The target was a GNAT family protein from Flavobacterium: MCYPFLIIDKATNQVAGSTRYGYLNHASQKCEIGWTWYGKDFQRTGLNKACKYELLNFGFEKIQFNRIQFSADLENTRSQNAIEKLGAVKEGLFRNNYIDSEGKSKDDVYYSIILEEWENTKCEYFGEFV

The starting binder was an antibody Fv, its heavy chain (HC) and light chain (LC) each numbered sequentially: VH: QVQLQQSGPELVRPGVSVKISCKGSGYTFTDYDMHWVKQSHAESLEWIGVIVTAAGKANYNQKFKDKATMTVDISSSTAYLELARLTSEDSAIYYCAREDPSARGFAYWGQGTLVTVSS VL: DIVMTQTPKFLLVSAGDKVTITCKASQSVYKVLTWYQQKPGQSPKLLIYYASNRYTGVPDRFTGSGYGTDFTFTISTVQAEDLAVYFCQQNMKLPKTFGGGTKVEIK

Predicted starting complex, target first:
């Protein structure tokens, strides 16, 4: 189950991209944030961090997830670095965890933020939004 | 090459303030936060706080809230630590430090700034 | 604040000896535990992260282990250049806190 979101830039009132909660598991109160893209004019603008903050804050504060996870392809160091800068804790490598658009099996690196961390993570890594 | 270059040693009288600088080079300064650490003696490392370099928003260890002020100048890629109303207990080496997010640890340290408060 | 209790405070060893240093957290820090080496007159150097991973360029004689509250740092065969103070640090919760340090001397 997933919940997609449109990302709208307030300054231009334009659709800037999309993201989602995926792998939503109500019984375990967990999800993944991912499947995020931005239009070219909105890349490298700080929008990604602001969007991740809003999804993390809503997920922990309103939905009350216990766990929010992130994944990135093992070879995608840019995405891994972006996740690490959110203060997510690296958990491990999942071998052959998905099939790419070319039909090739790919490895993922997994990260998470858990509920008991959120207040600390918010203050340390998202202080500009608090 | 990531480098953190700190200002030189300070010898000051009690009751004055001192301001220490830390210039970051070899990376995009606003992409990483800056931390400050006090070393009073060989076995005493204390985290002072972190400043979000992109926004200038600081989060202090409560112990240092009334002693330390962290600021940044984005245009010069420089972080500052100001220590107010100095006493002999403030005599220490002060480091700036930056995380490597992949290690979630301080991989990069300035050379340290010795502050000596003479009585 | 999470208190990091590091033992021993001091070790005097011979070259080739095994060094073991322990660090105990007052509450769980999962695996978010870092070990630093600080040689005389130098800044701290990151050796071990996430409790057990060696940082780039760190020799394999340096190892770490642990999870939760109890952590161990080991130098398998100590060398003369390993004379330093070693610190653990938890990086899970603010304020970030360090152990009290272990001074290792080589006789």
């Amino acid at each position: 189950m997933c919940y997609p979101f449109l990302i709208i830039d307030k300054a231009t009132n334009q659709v800037a991209g999309s993201t989602r909660y995926g792998y939503l598991n109500h019984a375990s109160q967990k999800c993944e944030i991912g499947w995020t893209w931005y239009g070219k004019d909105f890349q490298r603008t700080g929008l990604n961090k602001a969007c991740k903050y809003e999804l993390l804050n809503f997920g922990f504060e309103k939905i009350q997830f216990n766990r929010i996870q992130f994944s990135a392809d093992l070879e995608n160091t840019r995405s891994q670095n972006a996740i690490e800068k959110l203060g997510a804790v690296k958990e491990g490598l999942f071998r052959n965890n998905y099939i790419d658009s070319e039909g090739k099996s790919k490895d993922d690196v997994y990260y998470s933020i858990i509920l008991e961390e959120w207040e600390n993570t918010k203050c340390e890594y998202f202080g500009e939004f608090v | 090459q990531v480098q953190l270059q700190q200002s030189g040693p300070e010898l000051v009288r009690p009751g004055v303030s001192v301001k220490i600088s830390c210039k970051g080079s070899g990376y995009t300064f606003t992409d990483y936060d800056m931390h400050w650490v006090k070393q009073s003696h060989a076995e005493s490392l204390e985290w002072i706080g972190v400043i979000v370099t992109a926004a200038g928003k600081a989060n202090y260890n409560q112990k240092f809230k009334d002693k330390a002020t962290m600021t940044v100048d984005i245009s010069s890629s420089t972080a500052y630590l100001e220590l107010a109303r100095l006493t002999s207990e403030d005599s220490a080496i002060y480091y700036c430090a930056r995380e490597d997010p992949s290690a979630r640890g301080f991989a990069y340290w300035g050379q340290g700034t010795l502050v000596t408060v003479s009585s | 604040d999470i208190v990091m209790t590091q033992t021993p405070k001091f070790l005097l060893v011979s070259a080739g000896d095994k060094v073991t240093i322990t660090c105990k957290a007052s509450q769980s820090v999962y695996k978010v535990l870092t070990w630093y080496q600080q040689k005389p007159g130098q800044s701290p150097k990151l050796l071990i992260y996430y409790a057990s991973n060696r940082y780039t360029g760190v020799p394999d004689r340096f190892t770490g282990s642990g999870y939760g509250t109890d952590f161990t740092f080991t130098i398998s065969t100590v060398q003369a250049e390993d004379l330093a103070v070693y610190f653990c640090q938890q990086n899970m919760k603010l304020p970030k806190t360090f152990g009290g340090g272990t001074k290792v001397e080589i006789k």

All structures and outcomes described here were computed, and none was verified by experiment.

The first mutant carried serine in place of HC Tyr32 and aspartate in place of LC Leu94. The tyrosine had rested against target Lys85, while the leucine had contacted target Asn120 and Glu124 and hydrogen-bonded to the former through its backbone. Due to these substitutions, the predicted interaction was severely undermined, and the starting design remained the parent sequence. No reliable binding geometry emerged. An aspartate beside target Glu124 may have been repelled, and serine could have covered little of the lysine, but the two effects were not separable.

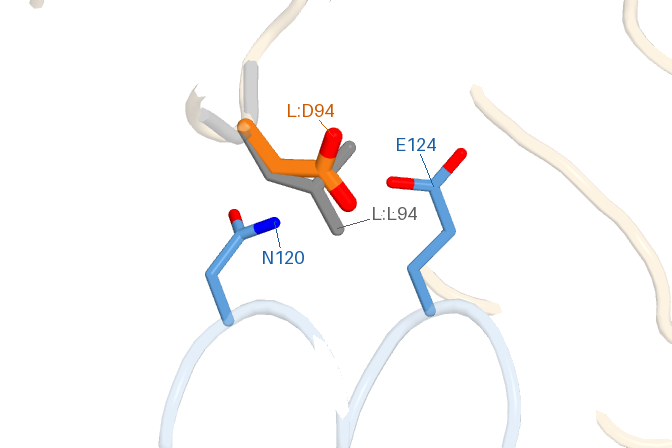
Aspartate in place of LC Leu94, overlaid on the parent's pose near target Asn120 and Glu124, with the old side chain gray, the new one orange and target residues blue. Here and below, any dashes link polar atoms that lie close in one sampled model; the text follows the consensus of the predictions, so the two can differ.

The second mutant had proline in place of HC Ala55, which lay against target Glu128, and phenylalanine in place of HC Glu99, which hydrogen-bonded to target Tyr125 while sitting near the like charge of target Glu124. The pair was predicted to be highly unfavorable for binding and was discarded. The antibody could not be placed with confidence. Proline may have strained CDR-H2, or the phenyl ring may have suited a polar site poorly.

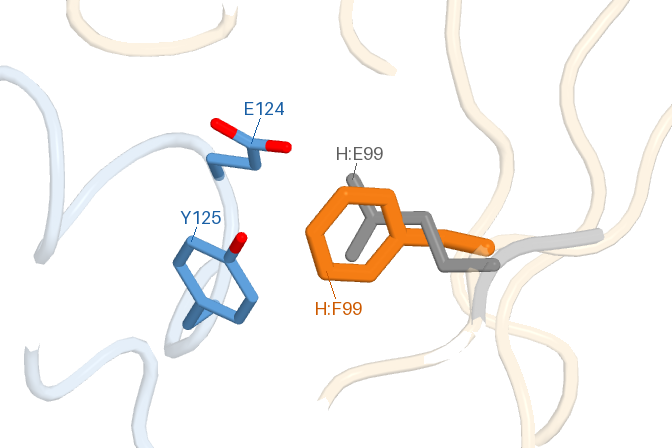
Phenylalanine in place of HC Glu99, overlaid on the parent's pose beside target Glu124 and Tyr125.

Threonine was then tried alone in place of HC Glu99, removing both the negative charge near target Glu124 and the carboxylate facing target Tyr125. The change seemed to hurt modelled binding greatly, so the parent sequence stood. Without a dependable structure the reason could only be inferred: threonine was probably too short to reach the tyrosine. Both replacements at this position were consistent with the glutamate's hydrogen bond being worth more than its apparent repulsion cost.

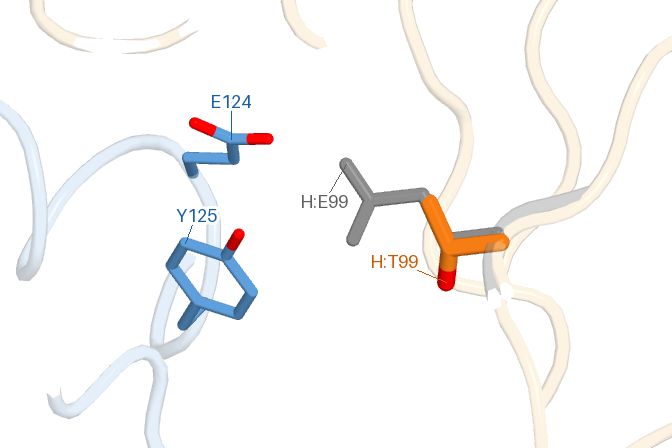
Threonine in place of HC Glu99, superimposed on the parent's pose with target Glu124 and Tyr125.

The next mutant had leucine in place of LC Lys93, a CDR-L3 residue that leaned on target Asn120. Were the binder to take on this substitution, the predicted result would be an improvement in binding, and the mutant became the parent sequence. Leucine kept the same contact. Elsewhere, HC Arg104 gained a salt bridge to target Glu117, and HC Lys57 settled against target Gly127. A positive charge thus appeared unnecessary here despite the acidic surroundings, and the benefit may have come from a small shift in how the antibody was seated.

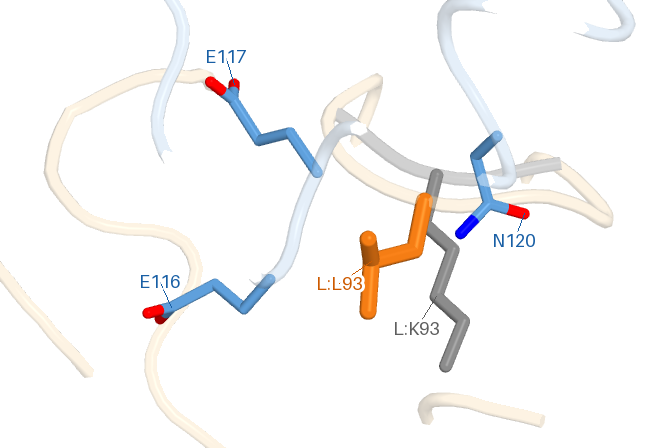
Leucine in place of LC Lys93, with target Glu116, Glu117 and Asn120.

Serine in place of HC Pro101 was combined with alanine in place of the new LC Leu93. The proline had lain across target Glu84 and Lys85, and the leucine against target Asn120. The complex bearing these substitutions was predicted to be much looser than that of the parent sequence, which was retained. Its contacts could not be assigned reliably. Both changes removed nonpolar surface, and serine may also have made CDR-H3 more flexible.

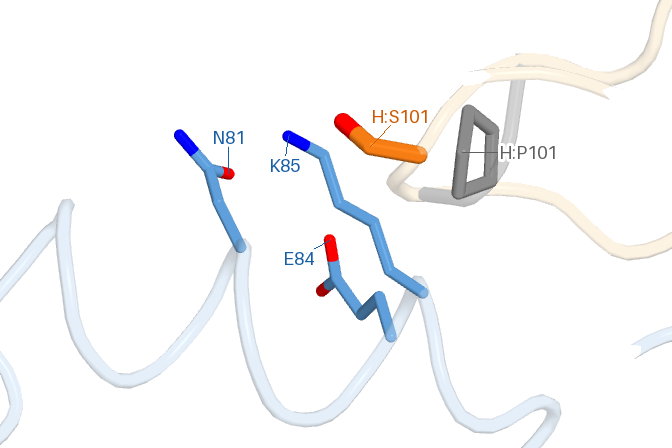
Serine in place of HC Pro101, with target Asn81, Glu84 and Lys85.

Another mutant carried asparagine in place of HC Arg104 and phenylalanine in place of LC Leu94. The arginine had bonded to the backbone of target Gly87 and paired with target Glu117, while the leucine sat against target Asn120 and Glu124. The modelled interaction lost a great deal of strength against the parent sequence, and neither substitution was kept. The binding geometry was left uncertain. Asparagine lacks the reach and charge for the salt bridge, and a rigid ring may have crowded the target helix, so either could have been responsible.

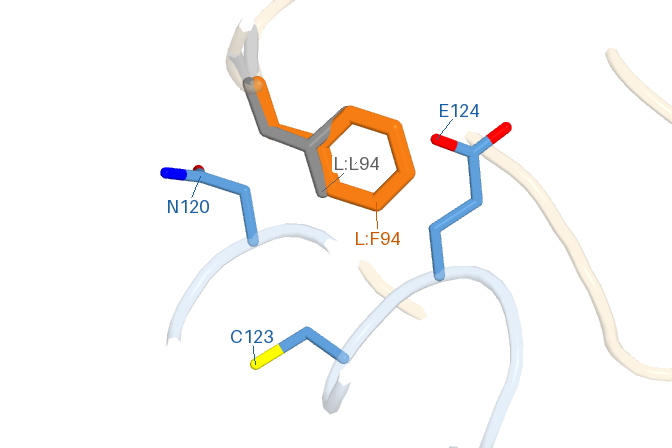
Phenylalanine in place of LC Leu94, overlaid on the parent's pose near target Asn120, Cys123 and Glu124.

Methionine was next put in place of that same LC Leu94, together with phenylalanine in place of LC Met92, which touched target Glu116 and Glu117 in the parent sequence. Due to the pair, the predicted interaction was reinforced, and both substitutions were carried forward. Each new residue kept its predecessor's contacts, including the backbone hydrogen bond to target Asn120. HC Tyr32 gained a hydrogen bond to target Lys85 and LC Leu93 reached target Glu117, although HC Lys57 no longer rested on target Gly127. A flexible methionine and a broad ring may together have fitted the helix more closely, but neither could be credited alone.

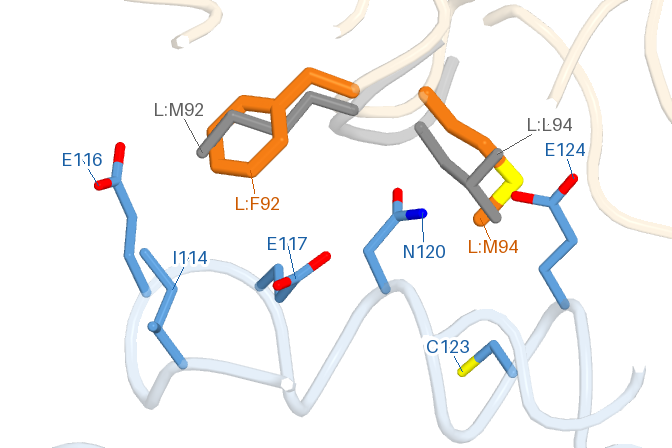
Methionine in place of LC Leu94 and phenylalanine in place of LC Met92, with target Ile114, Glu116, Glu117, Asn120, Cys123 and Glu124.

The following mutant had lysine in place of HC Ser102, which only grazed target Glu84. This was computed to be roughly neutral for binding and was not adopted. The lysine likewise did little more than brush the glutamate. Meanwhile, LC Tyr50 lost its hold on target Lys90, LC Met94 drew away from target Glu124, and HC Asp33 came close to that residue's like charge. Placing opposite charges near each other was apparently not enough to form a salt bridge.

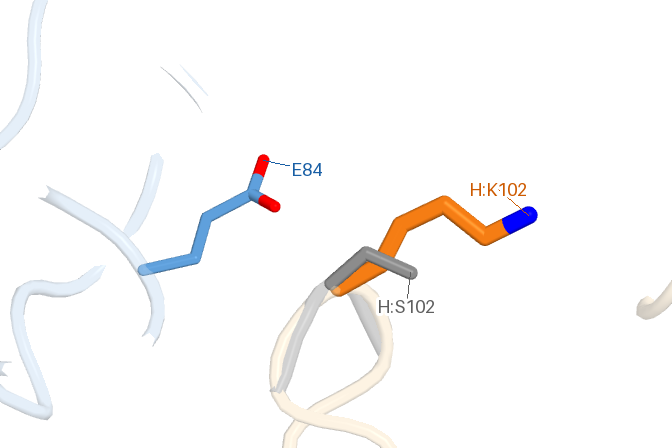
Lysine in place of HC Ser102, beside target Glu84.

Phenylalanine in place of HC Asn59 was then paired with methionine in place of LC Tyr50. The asparagine had scarcely reached target Cys123, whereas the tyrosine had covered target Val89 and Lys90 and hydrogen-bonded to the Lys90 backbone. The double change seemed to hurt predicted binding badly and was dropped. No trustworthy arrangement of the complex resulted. Losing the tyrosine's ring and hydroxyl from the target strand was a plausible cause, although the added bulk in CDR-H2 could also have interfered.

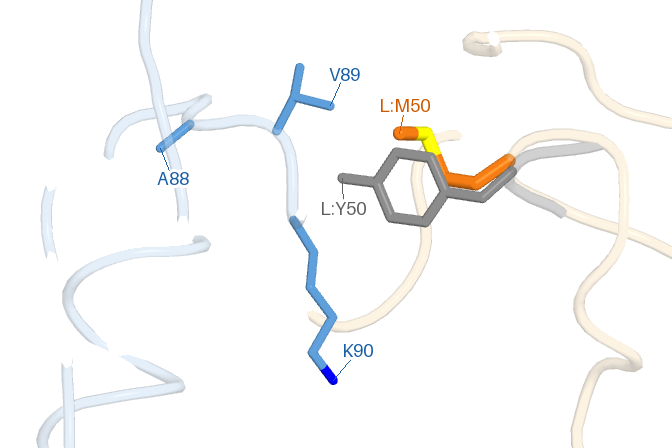
Methionine in place of LC Tyr50, superimposed on the parent's pose with target Ala88, Val89 and Lys90.

Lysine in place of HC Ser102, at the edge of target Glu84, recurred alongside serine in place of LC Asn53, which had no persistent contact with the target. Were the binder to take on both, essentially no change in binding would be expected, and the parent sequence stayed. This time the lysine did lie against target Glu84, while LC Met94 again lost contact with target Glu124. Neither substituted position appeared to contribute much.

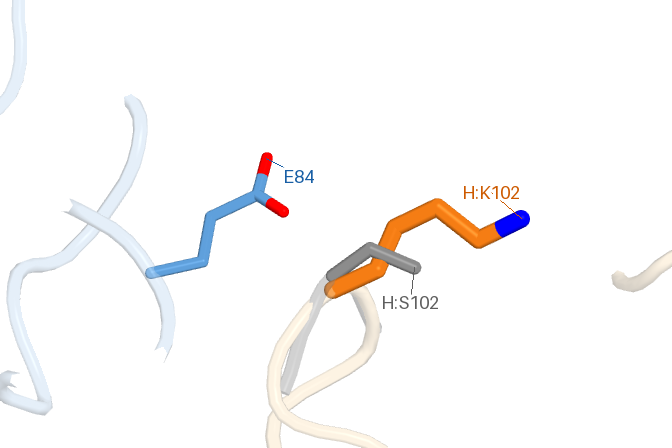
Lysine in place of HC Ser102, shown with target Glu84.

The same lysine in place of HC Ser102 was also combined with phenylalanine in place of HC Tyr32, which both contacted and hydrogen-bonded to target Lys85. The modelled interaction kept about the strength of the parent sequence, which was not replaced. Phenylalanine still rested on target Lys85 without the hydrogen bond, the new lysine hardly met target Glu84, and LC Met94 once more left target Glu124. The ring of HC Tyr32 therefore seemed to matter more than its hydroxyl, in keeping with the earlier serine mutant.

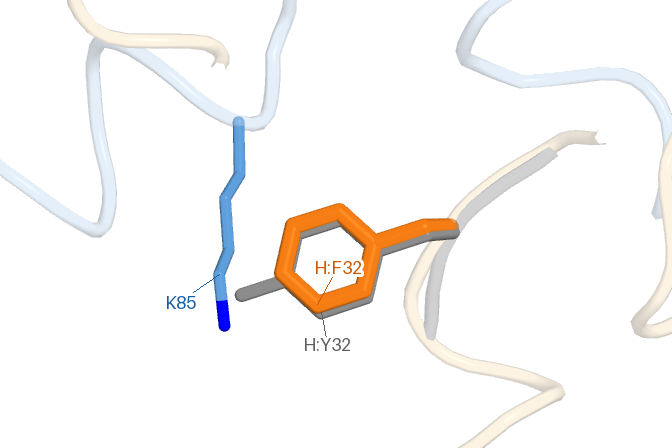
Phenylalanine in place of HC Tyr32, beside target Lys85.

A further mutant had methionine in place of LC Leu93, which touched target Glu117 and Asn120, and the original leucine in place of LC Met94, which touched target Asn120 and Glu124. Its complex was predicted to be looser than that of the parent sequence, and it was set aside. LC Leu94 preserved the contacts at its position, but LC Met93 held only target Asn120. LC Phe92 gained contact with target Ile114, while HC Glu99 no longer lay against target Tyr125. The lost contacts may explain the decline, and the exchange suggested that side-chain shape at each position mattered beyond overall hydrophobicity.

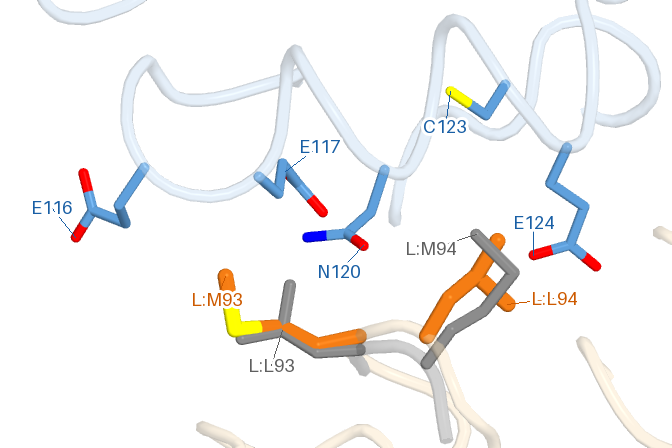
Leucine in place of LC Met94 and methionine in place of LC Leu93, with target Glu116, Glu117, Asn120, Cys123 and Glu124.

Asparagine in place of HC Asp33 was tested with threonine in place of LC Asn91. The aspartate had made only marginal contact with target Glu124, and LC Asn91 had no stable partner on the target. Due to these substitutions, the computed interaction was reinforced, and the mutant became the parent sequence. HC Asn33 hydrogen-bonded to the backbone of target Glu124, a residue that HC Val50 now contacted and LC Met94 no longer did. Trading a carboxylate for an amide probably relieved repulsion while supplying a hydrogen-bond donor. LC Thr91 made no lasting contact, though an indirect contribution could not be excluded.

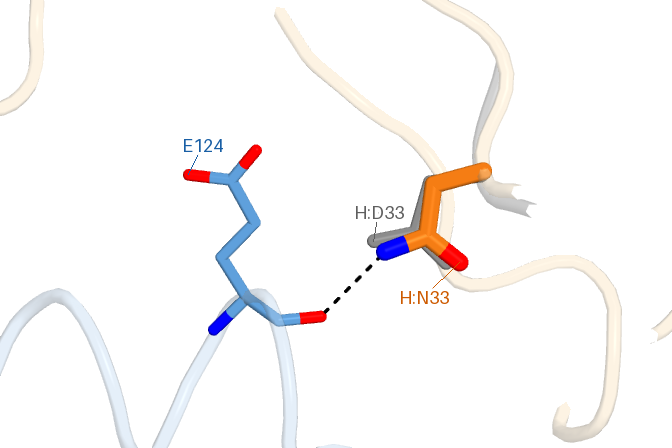
Asparagine in place of HC Asp33, beside target Glu124.

Isoleucine was then put in place of HC Asn33, the partner of the target Glu124 backbone, with valine in place of LC Leu93, which lay on target Glu117 and Asn120. The combination was predicted to be unfavorable for binding and was not retained. HC Ile33 touched target Glu124 and Tyr125 but lacked the hydrogen bond. LC Val93 kept the leucine's partners and LC Met94 regained target Glu124, yet LC Tyr30 and LC Phe92 both lost their contacts with target Glu116. Either the missing amide or a shift around the shorter valine could have accounted for the loss.

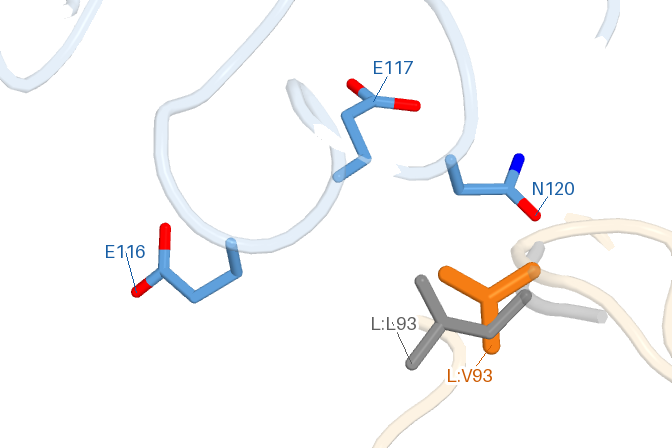
Valine in place of LC Leu93, with target Glu116, Glu117 and Asn120.

The best design overall thus carried HC Asn33 and LC Thr91, Phe92, Leu93 and Met94, and was predicted to bind far better than the starting antibody: VH: QVQLQQSGPELVRPGVSVKISCKGSGYTFTDYNMHWVKQSHAESLEWIGVIVTAAGKANYNQKFKDKATMTVDISSSTAYLELARLTSEDSAIYYCAREDPSARGFAYWGQGTLVTVSS VL: DIVMTQTPKFLLVSAGDKVTITCKASQSVYKVLTWYQQKPGQSPKLLIYYASNRYTGVPDRFTGSGYGTDFTFTISTVQAEDLAVYFCQQTFLMPKTFGGGTKVEIK

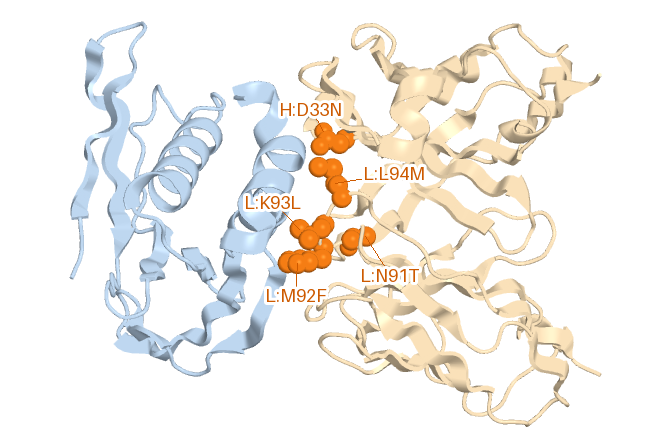
The whole final complex, with the target pale blue, the binder pale orange and the side chains that differ from the start as orange spheres.

Taken together, the predictions favored a nonpolar CDR-L3 face of LC Phe92, Leu93 and Met94 against the target helix at Glu116, Glu117 and Asn120, although only the leucine was tested alone. Around target Glu124 and Tyr125 they favored specific polar partners: a neutral amide at HC position 33 and the hydrogen-bonding HC Glu99, alongside a salt bridge from LC Lys96, which was never varied. The preferred designs also kept an aromatic ring at HC position 32 and HC Pro101 against target Lys85, HC Arg104 between target Gly87 and Glu117, and LC Tyr50 on the target strand at Val89 and Lys90. Lysine at HC position 102 offered no predicted gain. The predictions argued against replacing HC Glu99 merely because it neighbored a like charge and, on the weaker evidence of paired substitutions, against aspartate or phenylalanine at LC position 94, smaller residues at LC position 93, and removal of the rings and arginine that anchored the modelled interface.